# Reshaping an antibody interface with a RelE/ParE toxin

The starting design was an antibody Fv, a pair of heavy and light variable domains, seated on a mostly helical face of a type II toxin-antitoxin system RelE/ParE family toxin from Ectothiorhodospiraceae. All structures were computer models, and effects on binding were predicted from them rather than measured.

Target: MRYTPWKVRVVPLAEKEIRALPPDLQARYLRLVDVIQDHGPGVLGMPHARQVEGKIWELRLKGRDGIARALYVCAASREVVVLHAFVKKSQKTPRRAIDTARKRWEEYL

Starting design: VH: EVQLVESGGGLVQPGGSLRLSCAASGFTFSSYRMNWVRQAPGKGLEWVSWIYRDGLYTYYADSVKGRFTISRDNAKNSLSLQMNSLRDEDTAVYYCARELLTKEGWGMDVWGQGTTVTVSS VL: DIQMTQSPSSVSASVGDRVTITCRASQGIDNDLAWYQQKPGKAPKFLIYAASILHSGVPSRFSGSGSGTDFTLTISSLQPEDFATYYCLQYYNSSWTFGGGTKVEIK

The predicted pose of the binder on its target:
């Protein structure tokens, strides 16, 4: 039942980062955002989403063109805020990416 | 009732251009991704292009990249396919299709009846 | 692009028969596979998505299975209205690909 829609907000720097992703990873991102908007973030789990640190979660993007992540928080009032997107060069999310997302979340508040 | 109606097909010479349209009704058009799929005479289905809800993200099959442009006008509930530099192999029935979104997956749940494009000398 | 190999290309069957159609992907596509039915002169009809989930209104005699690279559509007891061509579609990446189709014919 699609009943109470969620909003997905993308901070301006993250929107720029998403539009720069390789095409297959960008398409994967859009698909997961559609699911969040229509069904909420709670329906996503591994391998698509996981908690990284504190309130920060990651969308896990995997495709023909490689691996990427989009870092987000679930805000009050059924809102997801996408803070940072990047192509991964290793299995682990870099400390710098987490710090970037945290800084942007603090500025969003 | 949900409906999609294609128009704009016809006969065109190789190297020519044609613009297809798809009129949508009975649903919130701006909430759905849209697709073009074609079928050459006696052949199988070939996906051509899709466009995201907001019109800002577009994707194409390799066979049409650089020649075809998908677009949408959410205010008019219309989808378009601009076809340039047409070739004999572009001869097909062209369908527009709406994507179904569920929490488990995706599919093209509503299709138009198609419009026929014939590219010949 | 991800190639989808569909087999058989055709099958002759009688009403009441069990019919099995397969699709194989050239690389892993998780469960990002849909099945469509098409009758001559008509637009395709959506049957199954996520490899195994029936679309609303699809009869329970249709079922889908598989994940990764190997997928199956089964019609448990063929009915007269099921004589058609069946296509799989992968939607794993940004460039979607149909299989070549399987024609189910009356014998």

Numbering runs sequentially along each chain, and antibody residues are marked heavy or light. Heavy R33, Y52, R53 and L101 gathered around the target's acidic D34, while heavy Y57 and Y59 lay near target Q26. Light D32 paired with the target's basic R28 and R31, and light CDR-L3 reached target P23 and D24. Each mutant was made from, and compared with, the best design so far, called the parent.

## Heavy CDR-H2 and the CDR3 loops

The first mutant carried heavy Y57L. This CDR-H2 tyrosine had hydrogen-bonded to target E15 and rested against target R19, Q26 and L30. The modelled interaction became much weaker, and no reliable pose emerged. Leucine probably could not cover the same surface, and it had no hydroxyl to offer.

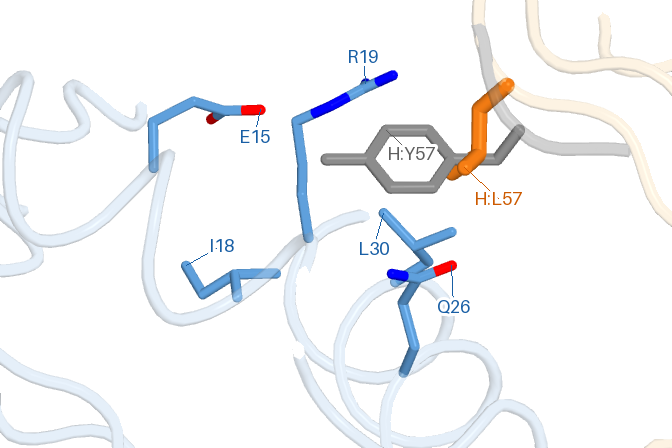
Heavy Y57L is overlaid on the parent's pose, with the old side chain gray, the new one orange, and target E15, I18, R19, Q26 and L30 blue. Only one of the repeated predictions is pictured each time, with dashes for its possible hydrogen bonds; a bond that most other predictions lack is treated as absent in the text.

Heavy Y57G removed the same side chain, while heavy L101T replaced a CDR-H3 leucine that leaned on target D34. Together they greatly weakened the modelled interaction and left the placement uncertain. Both reduced the surface available for packing, although their effects could not be separated.

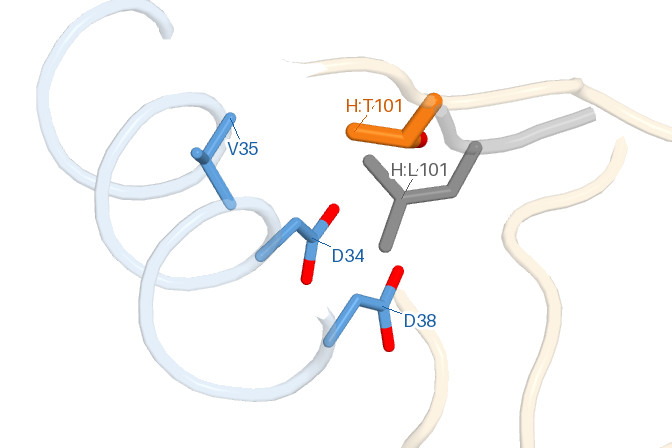
Heavy L101T is shown with target D34, V35 and D38.

Next, heavy Y57F kept the ring but dropped the hydroxyl that bonded to target E15, and heavy G105R enlarged a glycine that grazed target R31. The predicted interaction was far weaker, with no dependable pose. The missing hydroxyl may have mattered, but so may a new positive charge near a target arginine.

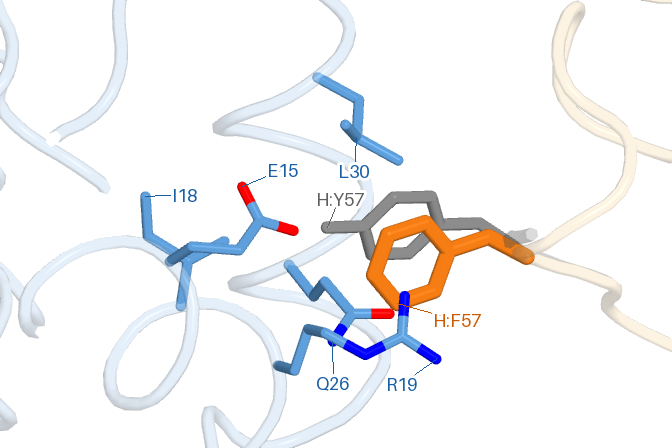
Heavy Y57F is laid onto the parent's pose beside target E15, I18, R19, Q26 and L30.

In CDR-L3, light Y91R was paired with light S94D. The tyrosine had made a backbone hydrogen bond with target R31, and the serine had touched target P23 and hydrogen-bonded to target D24. The modelled interaction weakened. No trustworthy pose showed why, but each substitution plausibly brought like charges together.

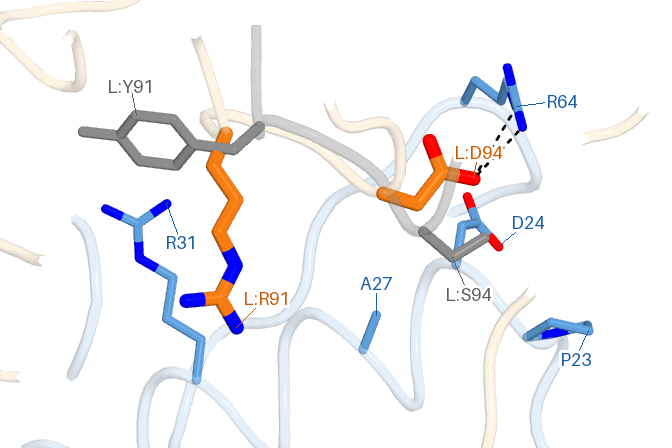
Light S94D and Y91R appear with target P23, D24, A27, R31 and R64.

Heavy R53A trimmed a CDR-H2 arginine that lay against target D34 and formed salt bridges with it and target D38. This alone made the computed interaction much weaker. The mutant could not be placed reliably, but the result suggested that this acidic patch favored a long, positive side chain.

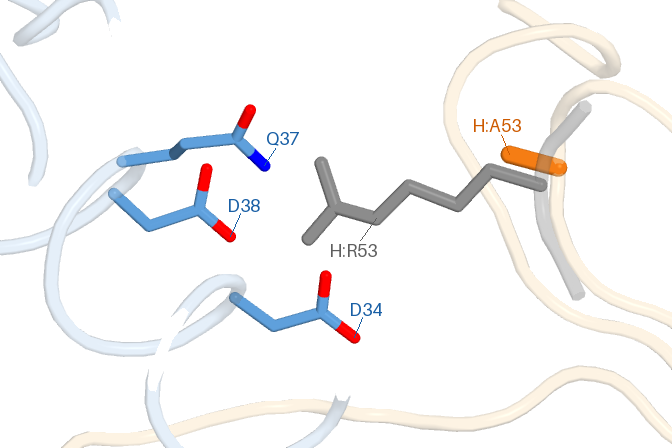
Heavy R53A is superimposed on the parent's pose near target D34, Q37 and D38.

Heavy Y57S and G105W changed the tyrosine lying across target R19, Q26 and L30 and the glycine beside target R31. A large weakening of the modelled interaction followed, and the pose was unresolved. Serine's hydroxyl probably could not stand in for a whole tyrosine, though tryptophan might also have crowded CDR-H3.

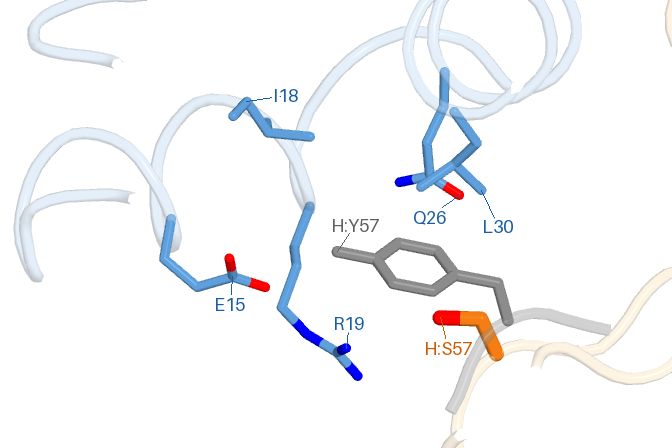
Heavy Y57S is overlaid on the parent's pose with target E15, I18, R19, Q26 and L30.

Heavy Y52R came with heavy W106F. The tyrosine had contacted target L30 and D34, hydrogen-bonding to the latter, and the tryptophan had rested on target R31. The modelled interaction grew stronger, and this mutant became the parent.

Heavy R52 stayed against target L30 and formed a salt bridge with target D34, while heavy R33 lost its own bridge to that residue. Heavy F106 only brushed target R31. Elsewhere, heavy R53 gained a hydrogen bond to target Q37, and light Y92 met target G63. Arginine seemed to suit the acidic surroundings, but neither substitution could be credited alone.

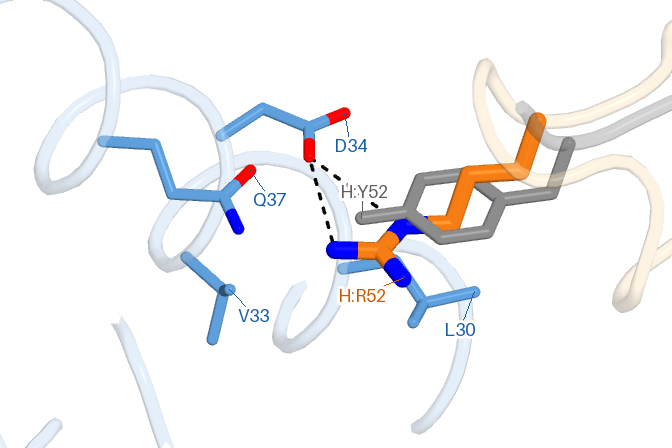
Heavy Y52R is shown among target L30, V33, D34 and Q37.

## The light chain loops and heavy chain contacts

Light Y91F and Y92W altered neighboring tyrosines that made backbone hydrogen bonds with target R31 and R28, respectively. Light Y92 had also lain against target R28 and G63. The predicted interaction was essentially unchanged, so the parent stayed. Light W92 kept the old contacts and added target R64, light F91 merely skimmed target R31, and heavy Y59 gained a hydrogen bond to the backbone of target A27. Gains and losses may have balanced.

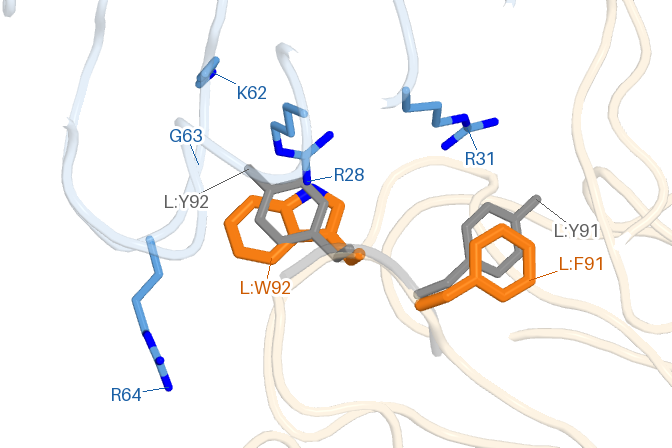
Light Y92W and Y91F appear beside target R28, R31, K62, G63 and R64.

Heavy R53K shortened the residue that engaged target D34, Q37 and D38, and heavy Y57R replaced the ring over target R19, Q26 and L30. The modelled interaction came out far weaker, without a credible pose. Lysine retained the charge but perhaps not arginine's hydrogen-bonding geometry, and target R19 may have repelled the new arginine.

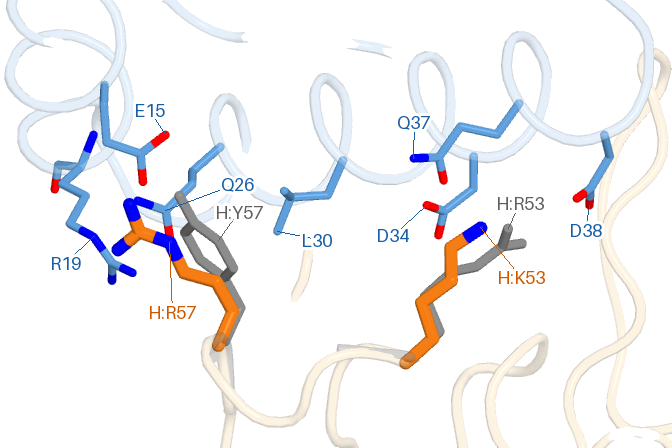
Heavy Y57R and R53K are laid onto the parent's pose with target E15, R19, Q26, L30, D34, Q37 and D38.

Heavy Y57L, removing the tyrosine bonded to target E15, was then combined with light D30W at a CDR-L1 position that had no lasting target contact. The computed interaction weakened sharply, and the placement was unclear. Given its earlier effect alone, the leucine was probably enough to explain this.

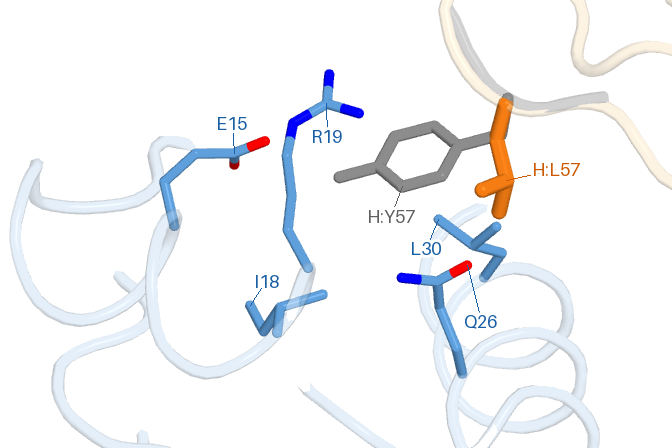
Heavy Y57L is superimposed on the parent's pose near target E15, I18, R19, Q26 and L30.

Heavy K103F changed a CDR-H3 lysine touching target V43, and light D32Y replaced the aspartate that bridged to target R28 and R31. This pair gave a much weaker modelled interaction and no settled pose. Lost charge pairing was a likely cause, although the bulky phenylalanine could have contributed.

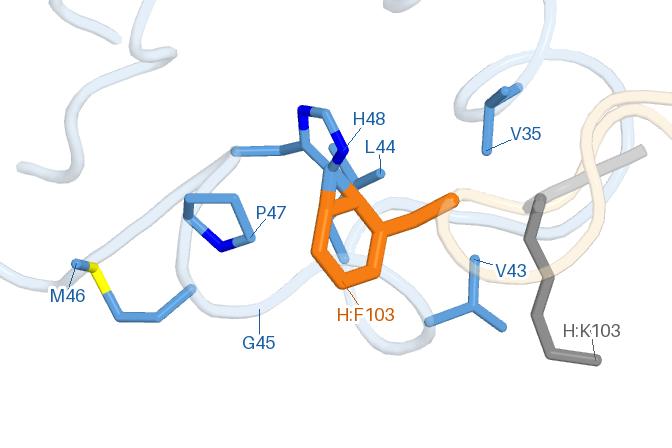
Heavy K103F is shown with target V35, V43, L44, G45, M46, P47 and H48.

## Heavy CDR-H1, CDR-H3 and light CDR-L3

Heavy S31Y enlarged a CDR-H1 serine that had no consistent contact with the target. The modelled interaction became far weaker. No reliable pose was obtained, and the parent's contacts did not explain the loss.

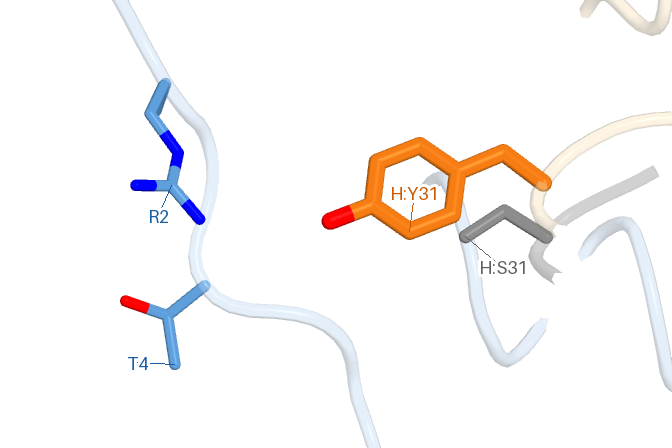
Heavy S31Y appears with target R2 and T4.

Heavy K103P put proline in place of the lysine resting on target V43. The predicted interaction strengthened, and the substitution was carried forward. Proline nestled against target V35, H39 and V43, while heavy Y59 gained a hydrogen bond to the backbone of target A27. The compact ring probably fitted this largely nonpolar patch and may have steadied the loop.

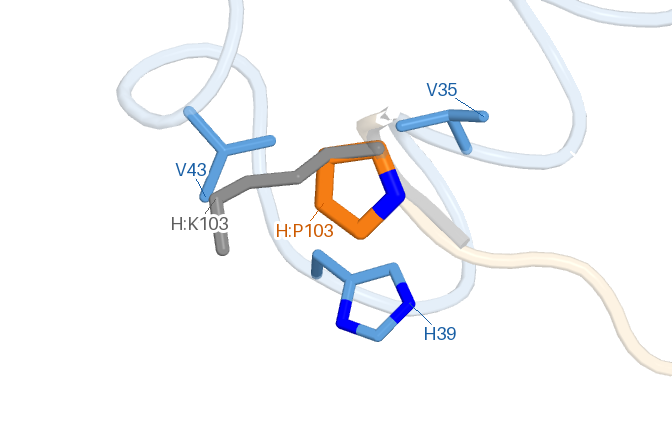
Heavy K103P is shown against target V35, H39 and V43.

Heavy R33N was introduced with light N93S. The arginine no longer had a stable target contact, while light N93 lay against target D24. The result was a stronger modelled interaction, and both substitutions passed into the parent. Heavy N33 hydrogen-bonded to target D34, light S93 contacted target R64, and light S94 regained contact with target P23. Removing a positive charge near heavy R52 and R53 may have eased repulsion, but the two substitutions were never separated.

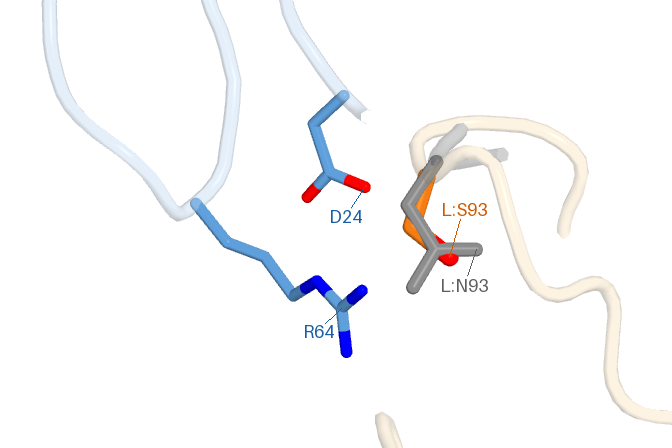
Light N93S appears with target D24 and R64.

Heavy R52L replaced the arginine that touched target L30 and bridged to target D34. Alongside it, light Y92N replaced the tyrosine that touched target G63 and made a backbone hydrogen bond with target R28. The computed interaction held about level, and the parent was retained.

The pose shifted, with heavy L52 still on target L30 and light N92 only grazing target R28, K62 and G63. Heavy W50 picked up target A27 and R31, heavy Y57 traded packing against target R19 for A27, and heavy Y59 lost its hydrogen bonds to target Q26 and A27. The new packing may have offset the lost polar contacts, so heavy R52's salt bridge appeared dispensable.

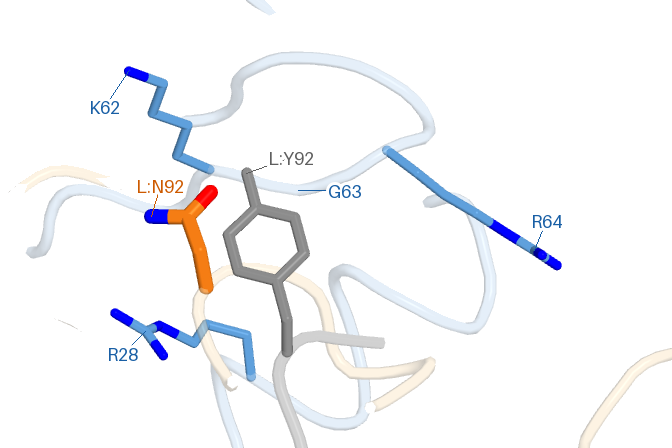
Light Y92N is shown beside target R28, K62, G63 and R64.

Light Y92L changed only that tyrosine next to target R28 and G63. The modelled interaction was neither clearly stronger nor weaker, and the parent stayed. Leucine made glancing contacts with target R28, R31, K62, G63 and R64, suggesting that an aromatic ring added little here.

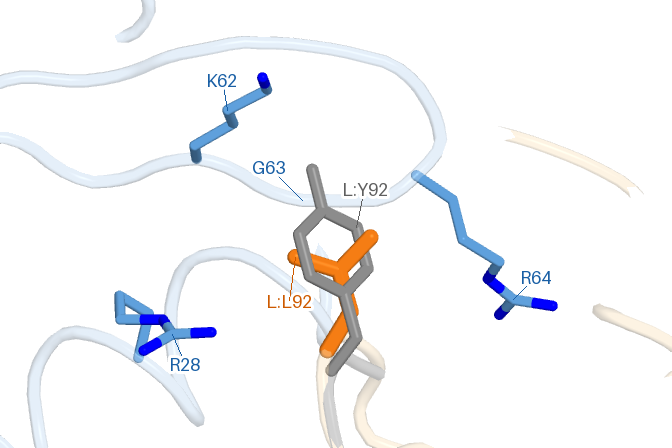
Light Y92L appears with target R28, K62, G63 and R64.

## The whole interface

The best design combined heavy R33N, Y52R, K103P and W106F with light N93S. Its modelled interaction was much stronger than the starting design's, and its interface was predicted with confidence.

Final design: VH: EVQLVESGGGLVQPGGSLRLSCAASGFTFSSYNMNWVRQAPGKGLEWVSWIRRDGLYTYYADSVKGRFTISRDNAKNSLSLQMNSLRDEDTAVYYCARELLTPEGFGMDVWGQGTTVTVSS VL: DIQMTQSPSSVSASVGDRVTITCRASQGIDNDLAWYQQKPGKAPKFLIYAASILHSGVPSRFSGSGSGTDFTLTISSLQPEDFATYYCLQYYSSSWTFGGGTKVEIK

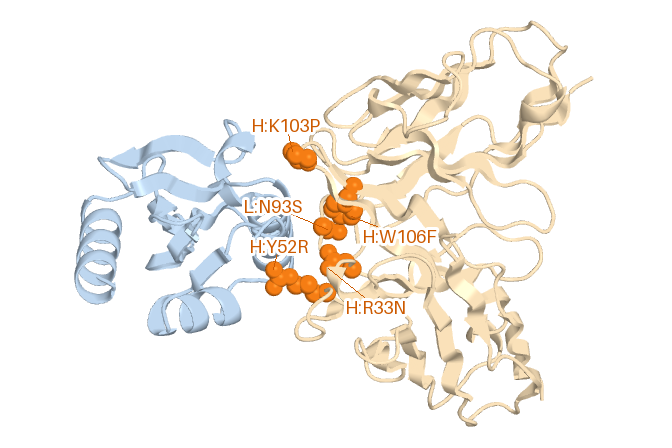
The final complex is shown with the target pale blue, the antibody pale orange and the side chains that differ from the start as orange spheres.

The predictions favored arginine at heavy 53 facing target D34 and D38, tyrosine at heavy 57 across target R19, Q26 and L30, and compact proline at heavy 103 against target V35, H39 and V43. Single substitutions supported each choice.

On the less direct evidence of paired substitutions, they also favored an acidic light D32 near target R28, a nonpolar heavy L101 by target D34, and a small, polar light S94 beside target D24. Heavy R52 with F106, and heavy N33 with light S93, were favored as pairs, while light 92 accepted varied side chains. The models argued against replacing heavy Y57, shortening heavy R53 or putting a bulky ring at heavy 31 and, more tentatively, against meeting the target's charged patches with like charges.